Scientist: How does a binder grip a mostly helical surface where exposed leucines and a proline lie among arginines, glutamates and an aspartate? It has to cover the greasy parts without leaving charges buried and unpaired. The target is a DUF5753 domain-containing protein from Nocardiopsis, and the starting design is an 88-residue minibinder that lays beta strands against it.

Target sequence: MITGLLQTPEYARQTLTHPLVNRGAEWRTALARRLERQQILYRPGKRFVFVLTEAALRWPLCPPEVMALQMDRIASLSELAGVDIRIVPAHPPVPSGPLNGFTIYDDRLVTVEVFTGELALRDPKDISYSREIFDFFHEHALSGENTRSFLDGLAQEFRFRAQTDIP

Starting binder sequence: GKLRIIEVEIKFDGFEINITVVFDDDDDDDVAYIEINEKNDDYDVKKQVFLFKLDDNTVLLIIYVILYPKKGKGRVKDRIFVYKIKLN

This is the structural model for those sequences.
């Protein structure tokens, strides 16, 4: 699943309204907050590094027209001065795979989203280990114009599926 | 049901975009109209407008604007705008 800071409104809405996730909770307020938080990407003096897997980008969580716009959003955000987006392609295979997604906040916090909530890790050993894992995937990832070309290719692939009514 | 009108002016990347949303108080799925200021001929503008009723007097208006380069020299640009609007 694509991280919330990079989501389009429709991608975010579908992740918040899926029956397995929305157990009667108010999703409209959650949607607003998720989208409002994205404004942090435009703040000067902030740096963000995202490492995304090809598998997460390709998983058809949403209809292909939604997925295509989602690729366009990530490509657009990759142009922001404080935003570095990298993609681990499926080929050539990386010697290890990610067991889960996580977010590292400076040197003080790691968060992990699970189905039942969000884990907060503040132990320095957990933060240091998370940084080591992050650096491993970061070194194997596409960057810069290669990231944008990869996303443009995915967007075209999804747009083709939308035109031919292939899920 | 009573028709309501919300007008929003958005300035984004040299564009001025005027959006008028008309909806029925009893129906959250309703019609949006966009008025686009086309002072930049290098981009095609796509928009998505989402309107949700948060309570009897408050709506959530989300506007997603995407600028596609017409001649393939620029990069796609986009921005998300979120408004919580009190109805009178």
């Amino acid at each position: 699943m694509i991280t919330g800071l990079l989501q389009t409104p429709e991608y975010a809405r579908q992740t918040l309204t899926h029956p397995l996730v929305n157990r009667g909770a108010e999703w409209r307020t959650a949607l607003a907050r998720r989208l409002e938080r994205q404004q942090i990407l435009y703040r000067p003096g902030k740096r963000f590094v995202f490492v995304l897997t090809e598998a997460a980008l390709r998983w058809p969580l949403c209809p292909p027209e939604v997925m295509a716009l989602q690729m366009d959003r990530i490509a657009s955000l990759s142009e922001l001065a404080g935003v570095d987006i990298r993609i681990v392609p499926a080929h050539p295979p990386v010697p290890s795979g990610p067991l889960n997604g996580f977010t590292i906040y400076d040197d003080r916090l790691v968060t992990v989203e699970v189905f039942t909530g969000e884990l907060a890790l503040r132990d320095p050993k957990d933060i240091s280990y998370s940084r080591e894992i992050f650096d491993f995937f970061h070194e194997h990832a596409l960057s810069g114009e290669n990231t944008r070309s990869f996303l443009d290719g995915l967007a075209q692939e999804f747009r083709f599926r939308a035109q031919t009514d292939i899920p | 049901g009573k028709l309501r009108i919300i007008e929003v002016e958005i300035k984004f990347d040299g564009f001025e975009i005027n959006i008028t949303v008309v909806f029925d108080d009893d129906d959250d799925d309703d019609v949006a109209y966009i008025e686009i200021n086309e002072k930049n001929d290098d981009y095609d503008v796509k928009k998505q407008v989402f309107l949700f009723k948060l309570d009897d007097n408050t709506v959530l208006l989300i506007i997603y604007v995407i600028l596609y380069p017409k001649k393939g020299k620029g990069r796609v640009k986009d921005r998300i705008f979120v408004y919580k609007i009190k109805l009178n």

Colleague: The structures and every gain or loss in binding here are computed, and none has been checked by measurement. Each design is compared with the incumbent, the best one so far.

Scientist: Take Asp78Asn, on the binder's sixth strand. Asp78 packs against the target's Arg73, forms a salt bridge with it and hydrogen-bonds to Ser76. What happens without the charge?

Colleague: Predicted binding is much weaker. Asn78 still lies against Arg73 and hydrogen-bonds to it, but the salt bridge and the bonds to Ser76 are gone. The shape hardly changes, so the negative charge probably matters. Asp78 stays.

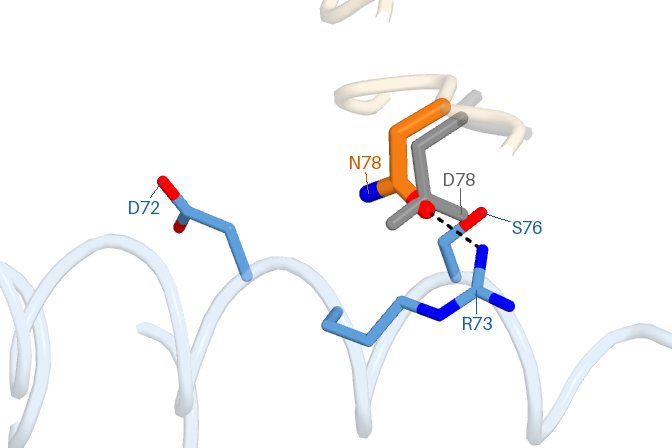
Asp78Asn near the target's Asp72, Arg73 and Ser76, with the old side chain in gray, the new one in orange and target residues in blue. The close-ups each come from a single predicted structure, whose polar contacts are dashed; the text follows the consensus of the predictions, so the two can differ.

Scientist: And Lys53Arg + Asp78Arg + Ile80Leu? Lys53 only grazes the target's Arg28, Asp78 pairs with Arg73, and Ile80 rests on Pro9, Leu35 and Arg73.

Colleague: The modelled interface deteriorates sharply, and no reliable bound arrangement emerges. An arginine facing the target's Arg73 would trade attraction for repulsion, a plausible cause, though the other replacements may contribute. None is kept.

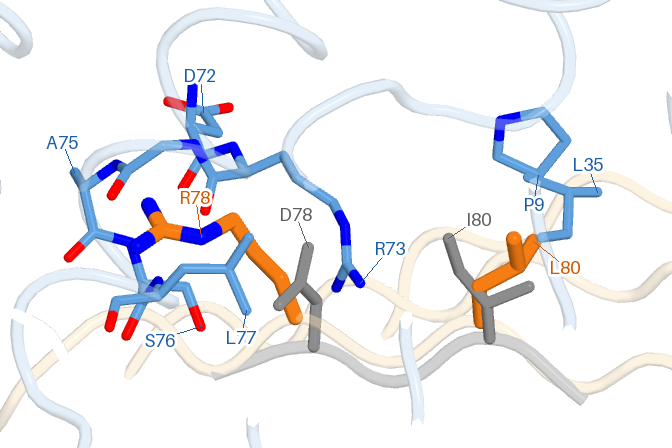
Asp78Arg and Ile80Leu, laid onto the earlier design's pose, near the target's Pro9, Leu35, Asp72, Arg73 and Ser76.

Scientist: On the fourth strand, Lys46 lies against the target's Leu69. What does Lys46Arg do?

Colleague: Predicted binding is about the same. Arg46 only brushes Leu69, which suggests that this contact contributes little. The incumbent stands.

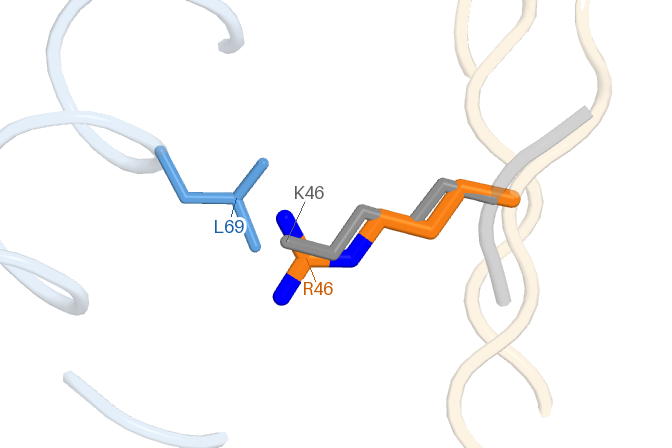
Lys46Arg beside the target's Leu69.

Scientist: Suppose it comes with others, as Lys46Arg + Lys77Glu + Arg79Lys. Lys77 skims the target's Ser76, while Arg79 hydrogen-bonds to Gln39 and packs against Tyr42.

Colleague: The modelled interface is essentially no better or worse. Arg46 and Glu77 touch the target only lightly, and Lys79 finds no lasting partner. The binder's Tyr64 and Ile66 now reach the target's Leu69, which may offset the losses. These replacements are left behind.

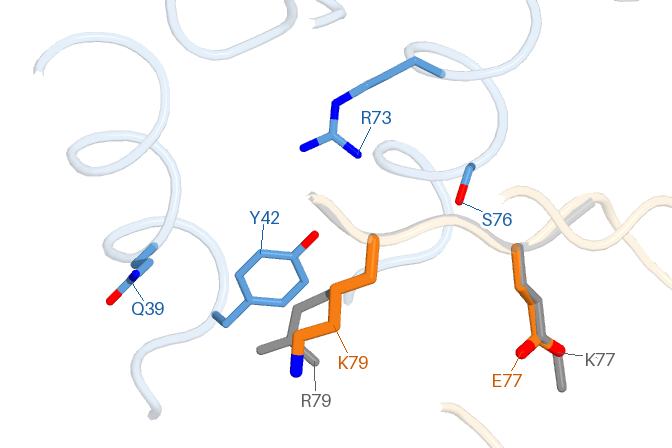
Arg79Lys and Lys77Glu with the target's Gln39, Tyr42, Arg73 and Ser76.

Scientist: Val82, on the sixth strand, sits against the target's Leu35 and Glu36. How does Val82Ile fare?

Colleague: It makes no real difference to predicted binding. Ile82 meets the same residues, so the extra carbon seems to fit without adding much. Valine remains.

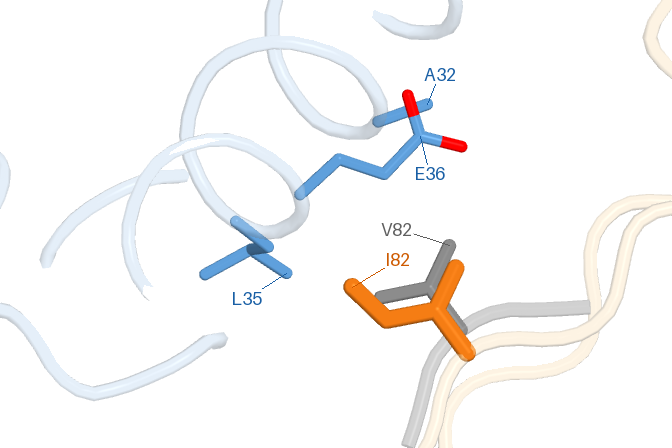
Val82Ile with the target's Ala32, Leu35 and Glu36.

Scientist: What about the same replacement in a loop, Val76Ile? The binder's Val76 packs against the target's Asp72 and Ser76.

Colleague: That design is predicted to bind better and becomes the incumbent. Ile76 rests on Asp72 and gains no new partner, so the contacts don't explain the improvement. The larger side chain may fill the space more snugly or steady the loop.

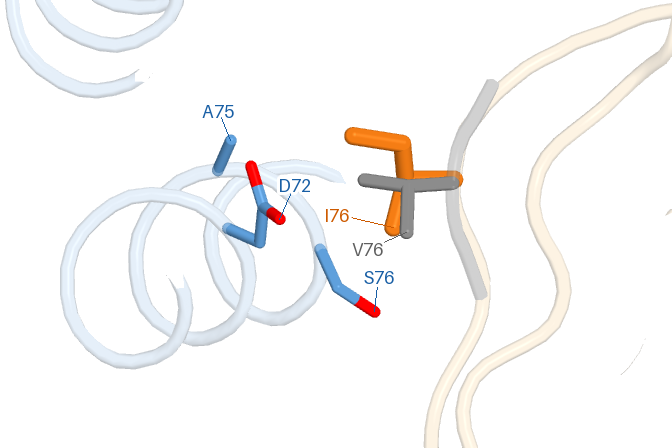
Val76Ile beside the target's Asp72, Ala75 and Ser76.

Scientist: Then consider Phe50Tyr + Phe52Tyr + Asp78Asn. On the fourth strand, Phe50 covers the target's Pro9 and Glu10, and Phe52 lies against Arg13, Trp27 and Arg28. Asp78 has its bonds to Arg73 and Ser76.

Colleague: The combination is predicted to impair binding and is dropped. Tyr50 slips off Glu10, Tyr52 leaves Arg13, and Asn78 again lacks the salt bridge. Asp78Asn is unfavorable alone and may account for the loss, so neither tyrosine can be judged from this.

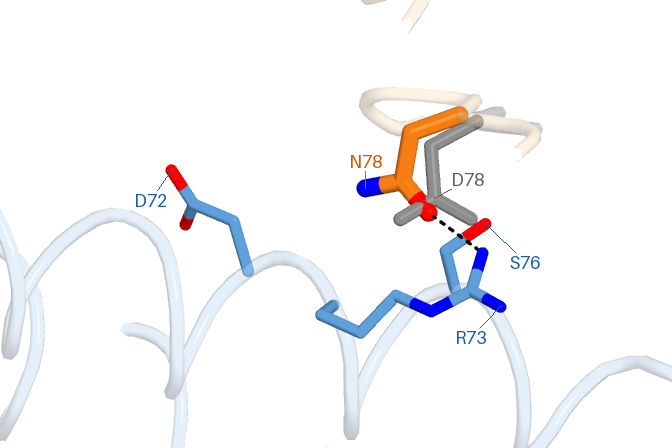
Asp78Asn with the target's Asp72, Arg73 and Ser76.

Scientist: Tyr64, on the fifth strand, spans the target's Thr8, Pro9 and Arg73. What comes of Tyr64Asn?

Colleague: Predicted binding is weaker. Asn64 reaches only Pro9, and the binder's Tyr68 no longer packs against the target's Asp72. New salt bridges elsewhere don't make up for it. A small amide probably cannot cover what the ring does, and Tyr64 is retained.

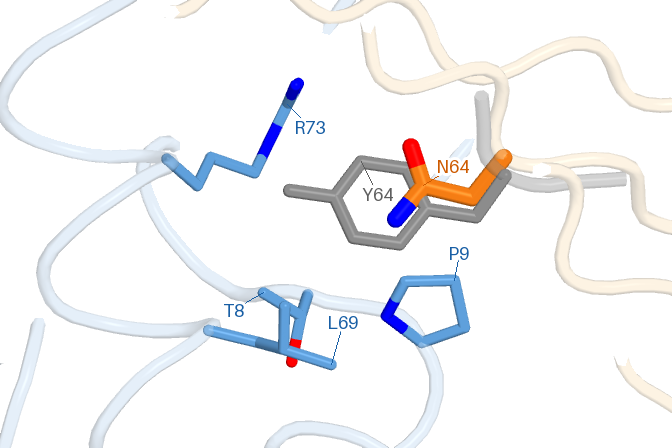
Tyr64Asn among the target's Thr8, Pro9, Leu69 and Arg73.

Scientist: How about Asp29Glu + Phe50Tyr + Arg75His? Asp29, in a loop, has no stable contact, and Phe50 covers the target's Pro9 and Glu10. Arg75, in another loop, forms salt bridges with the target's Glu79 and Glu145 but sits near its positive Arg148.

Colleague: The modelled interface improves, and all three replacements join Ile76 in the new incumbent. Tyr50 keeps the ring's packing and adds hydrogen bonds to Glu10, including its backbone. His75 rests on Glu79, giving up the salt bridges but also the like-charge encounter. Glu29 still has no partner, although the neighboring Asp30 pairs with the target's Arg28. The binder's Tyr68 also gains a hydrogen bond to Arg159, while Tyr64 leaves Arg73. The added hydroxyl and the relieved repulsion are both plausible reasons, but no replacement is isolated.

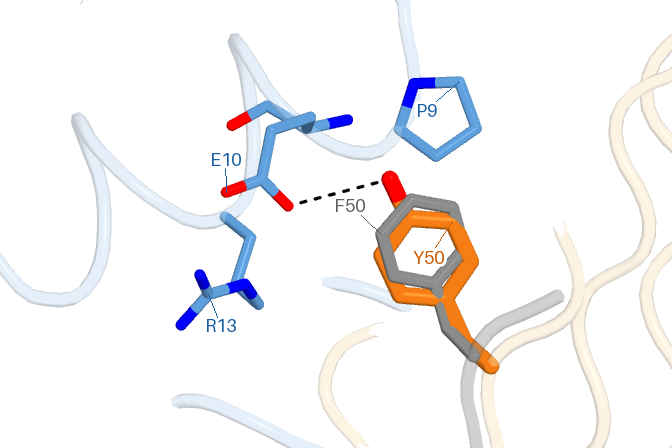
Phe50Tyr with the target's Pro9, Glu10 and Arg13.

Scientist: Leu54, on the fourth strand, leans on the target's Arg28. What is the effect of Leu54Phe?

Colleague: It is predicted to bind worse, so leucine stays. Phe54 touches Thr29 as well as Arg28, but the binder loses Asp30's salt bridge to Arg28 and Tyr50's hydrogen bond to the Glu10 side chain. The bulkier ring may nudge the binder out of position, costing more than the added contact is worth.

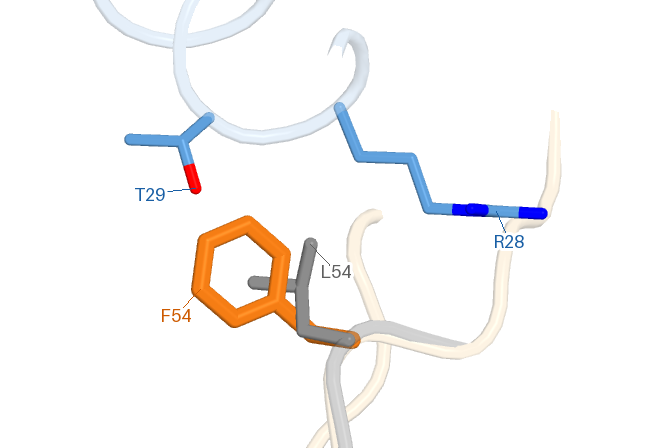
Leu54Phe beside the target's Arg28 and Thr29.

Scientist: In this incumbent, Tyr64 lies on the target's Thr8 and Pro9. What does Tyr64Ile give?

Colleague: Much weaker predicted binding, and it is set aside. Ile64 holds only Pro9. The binder's Lys46 also leaves Leu69, Tyr50 stops packing on Glu10, and Asp30 loses Arg28. Being hydrophobic is apparently not enough here without the tyrosine's reach and flat shape.

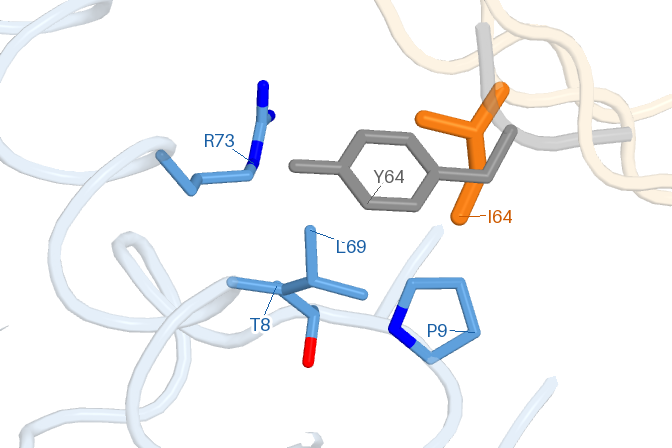
Tyr64Ile with the target's Thr8, Pro9, Leu69 and Arg73.

Scientist: And Tyr64Glu, putting an acid on that same Thr8 and Pro9 patch?

Colleague: The modelled interface deteriorates, and Tyr64 stays. Glu64 touches Pro9 and forms no salt bridge with the target's nearby Arg73. Asparagine, isoleucine and glutamate all lose Thr8 despite their different chemistry, which points to the large ring as the useful feature.

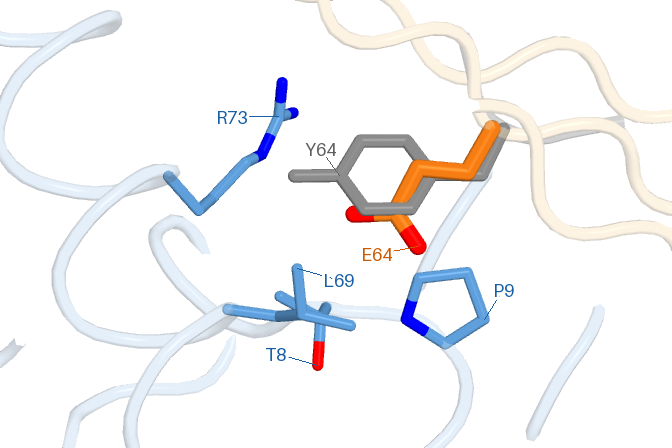
Tyr64Glu near the target's Thr8, Pro9, Leu69 and Arg73.

Scientist: Take Leu60Ile + Arg79Lys + Val82Ile. Leu60, on the fifth strand, packs against the target's Ala32, Arg79 against Tyr42, and Val82 against Leu35 and Glu36.

Colleague: Together they are predicted to impair binding severely, and none is carried forward. Ile60 and Lys79 scarcely meet their partners, Ile82 keeps its own, and the binder's Leu54 and Asp30 come away from Arg28. The replacements at 79 and 82 appear in earlier designs with little net effect, so suspicion falls on Ile60, whose branch near the backbone may fit poorly. That remains an inference.

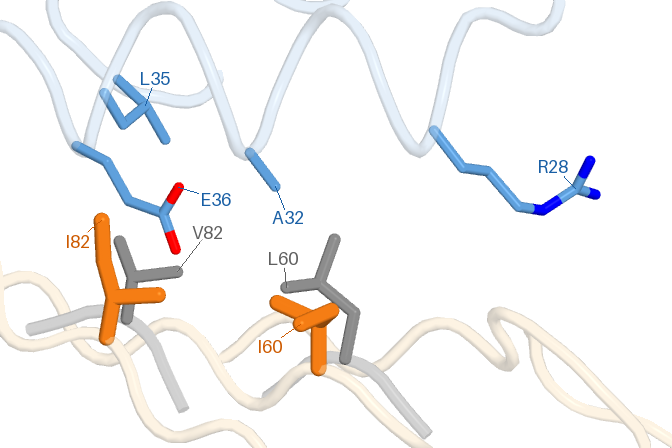
Val82Ile and Leu60Ile with the target's Arg28, Ala32, Leu35 and Glu36.

Scientist: What of Gln48Asp + Leu54Asp + Asp78Tyr? Gln48, on the fourth strand, just reaches the target's Leu69. Leu54 lies on Arg28, and Asp78 binds Arg73 and Ser76.

Colleague: This design is predicted to bind far worse and is discarded. It has no dependable pose from which to read contacts. Removing both the acid at 78 and the hydrophobic side chain at 54 could be responsible, but the effects can't be separated.

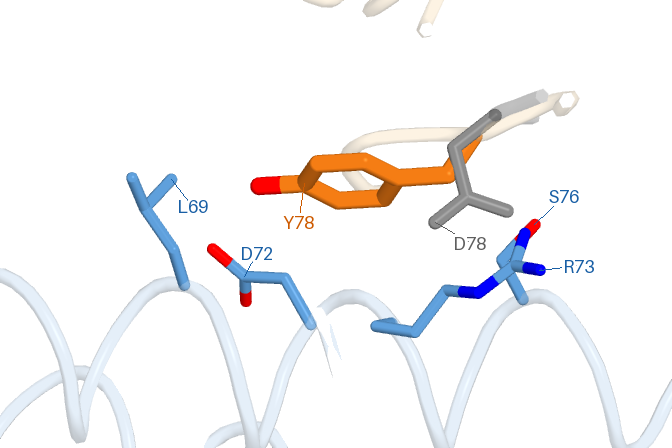
Asp78Tyr with the target's Leu69, Asp72, Arg73 and Ser76.

Scientist: The binder's Arg79 rests on the target's Tyr42. How does Arg79Leu do?

Colleague: Predicted binding is weaker, so arginine stays. Leu79 still packs against Tyr42, and the contact that disappears is the distant salt bridge from the binder's Asp30 to Arg28. The local contacts leave this unexplained, though a long, positive side chain may suit the aromatic ring better.

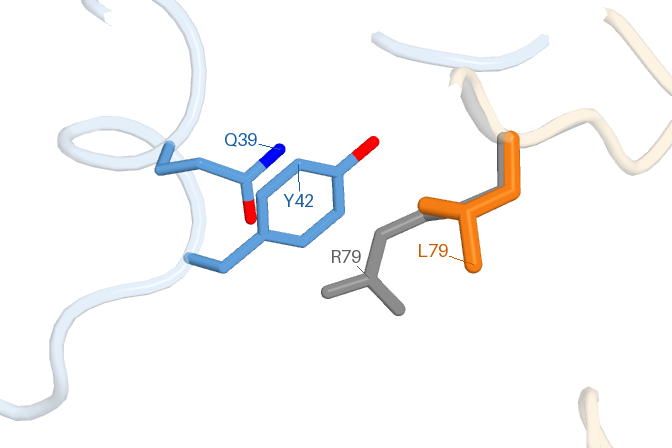
Arg79Leu beside the target's Gln39 and Tyr42.

Scientist: Which design comes out best overall?

Colleague: The one carrying Asp29Glu + Phe50Tyr + Arg75His + Val76Ile. It is predicted to bind far better than the starting design, and its interface is modelled with confidence.

Final binder sequence: GKLRIIEVEIKFDGFEINITVVFDDDDDEDVAYIEINEKNDDYDVKKQVYLFKLDDNTVLLIIYVILYPKKGKGHIKDRIFVYKIKLN

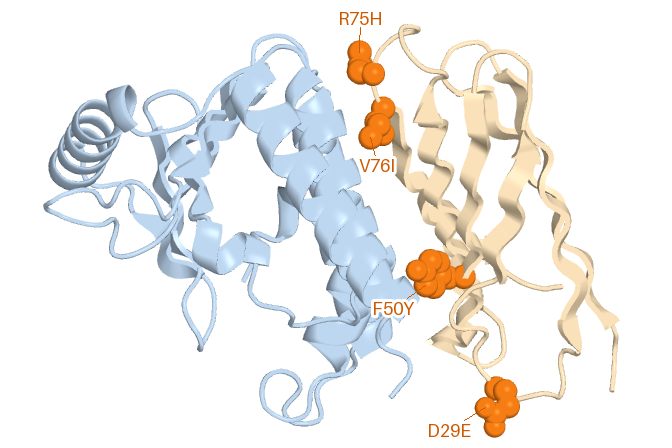
The whole final complex, with the target in pale blue, the binder in pale orange and the side chains that differ from the start as orange spheres.

Scientist: So what does this target want from a binder?

Colleague: The predictions favor an aspartate at binder position 78, facing the target's Arg73 and Ser76, and a broad ring such as tyrosine at 64, over Thr8 and Pro9. Around them, the binder's Phe52, Leu60, Ile62, Ile80 and Val82 form a hydrophobic face against the target's Pro9, Trp27, Leu31, Ala32 and Leu35, although most are not tested singly. At the margins, the preferred binder residues are leucine at 54, isoleucine at 76 and arginine at 79. Tyr50, bonding to the target's Glu10, and His75, against Glu79, are favored as part of a group with Glu29. Conservative changes at 46 and 82 appear tolerated.

The predictions argue against removing the negative charge at 78, trading the ring at 64 for a smaller side chain, enlarging 54 to phenylalanine or putting leucine at 79. They also suggest caution with isoleucine at 60.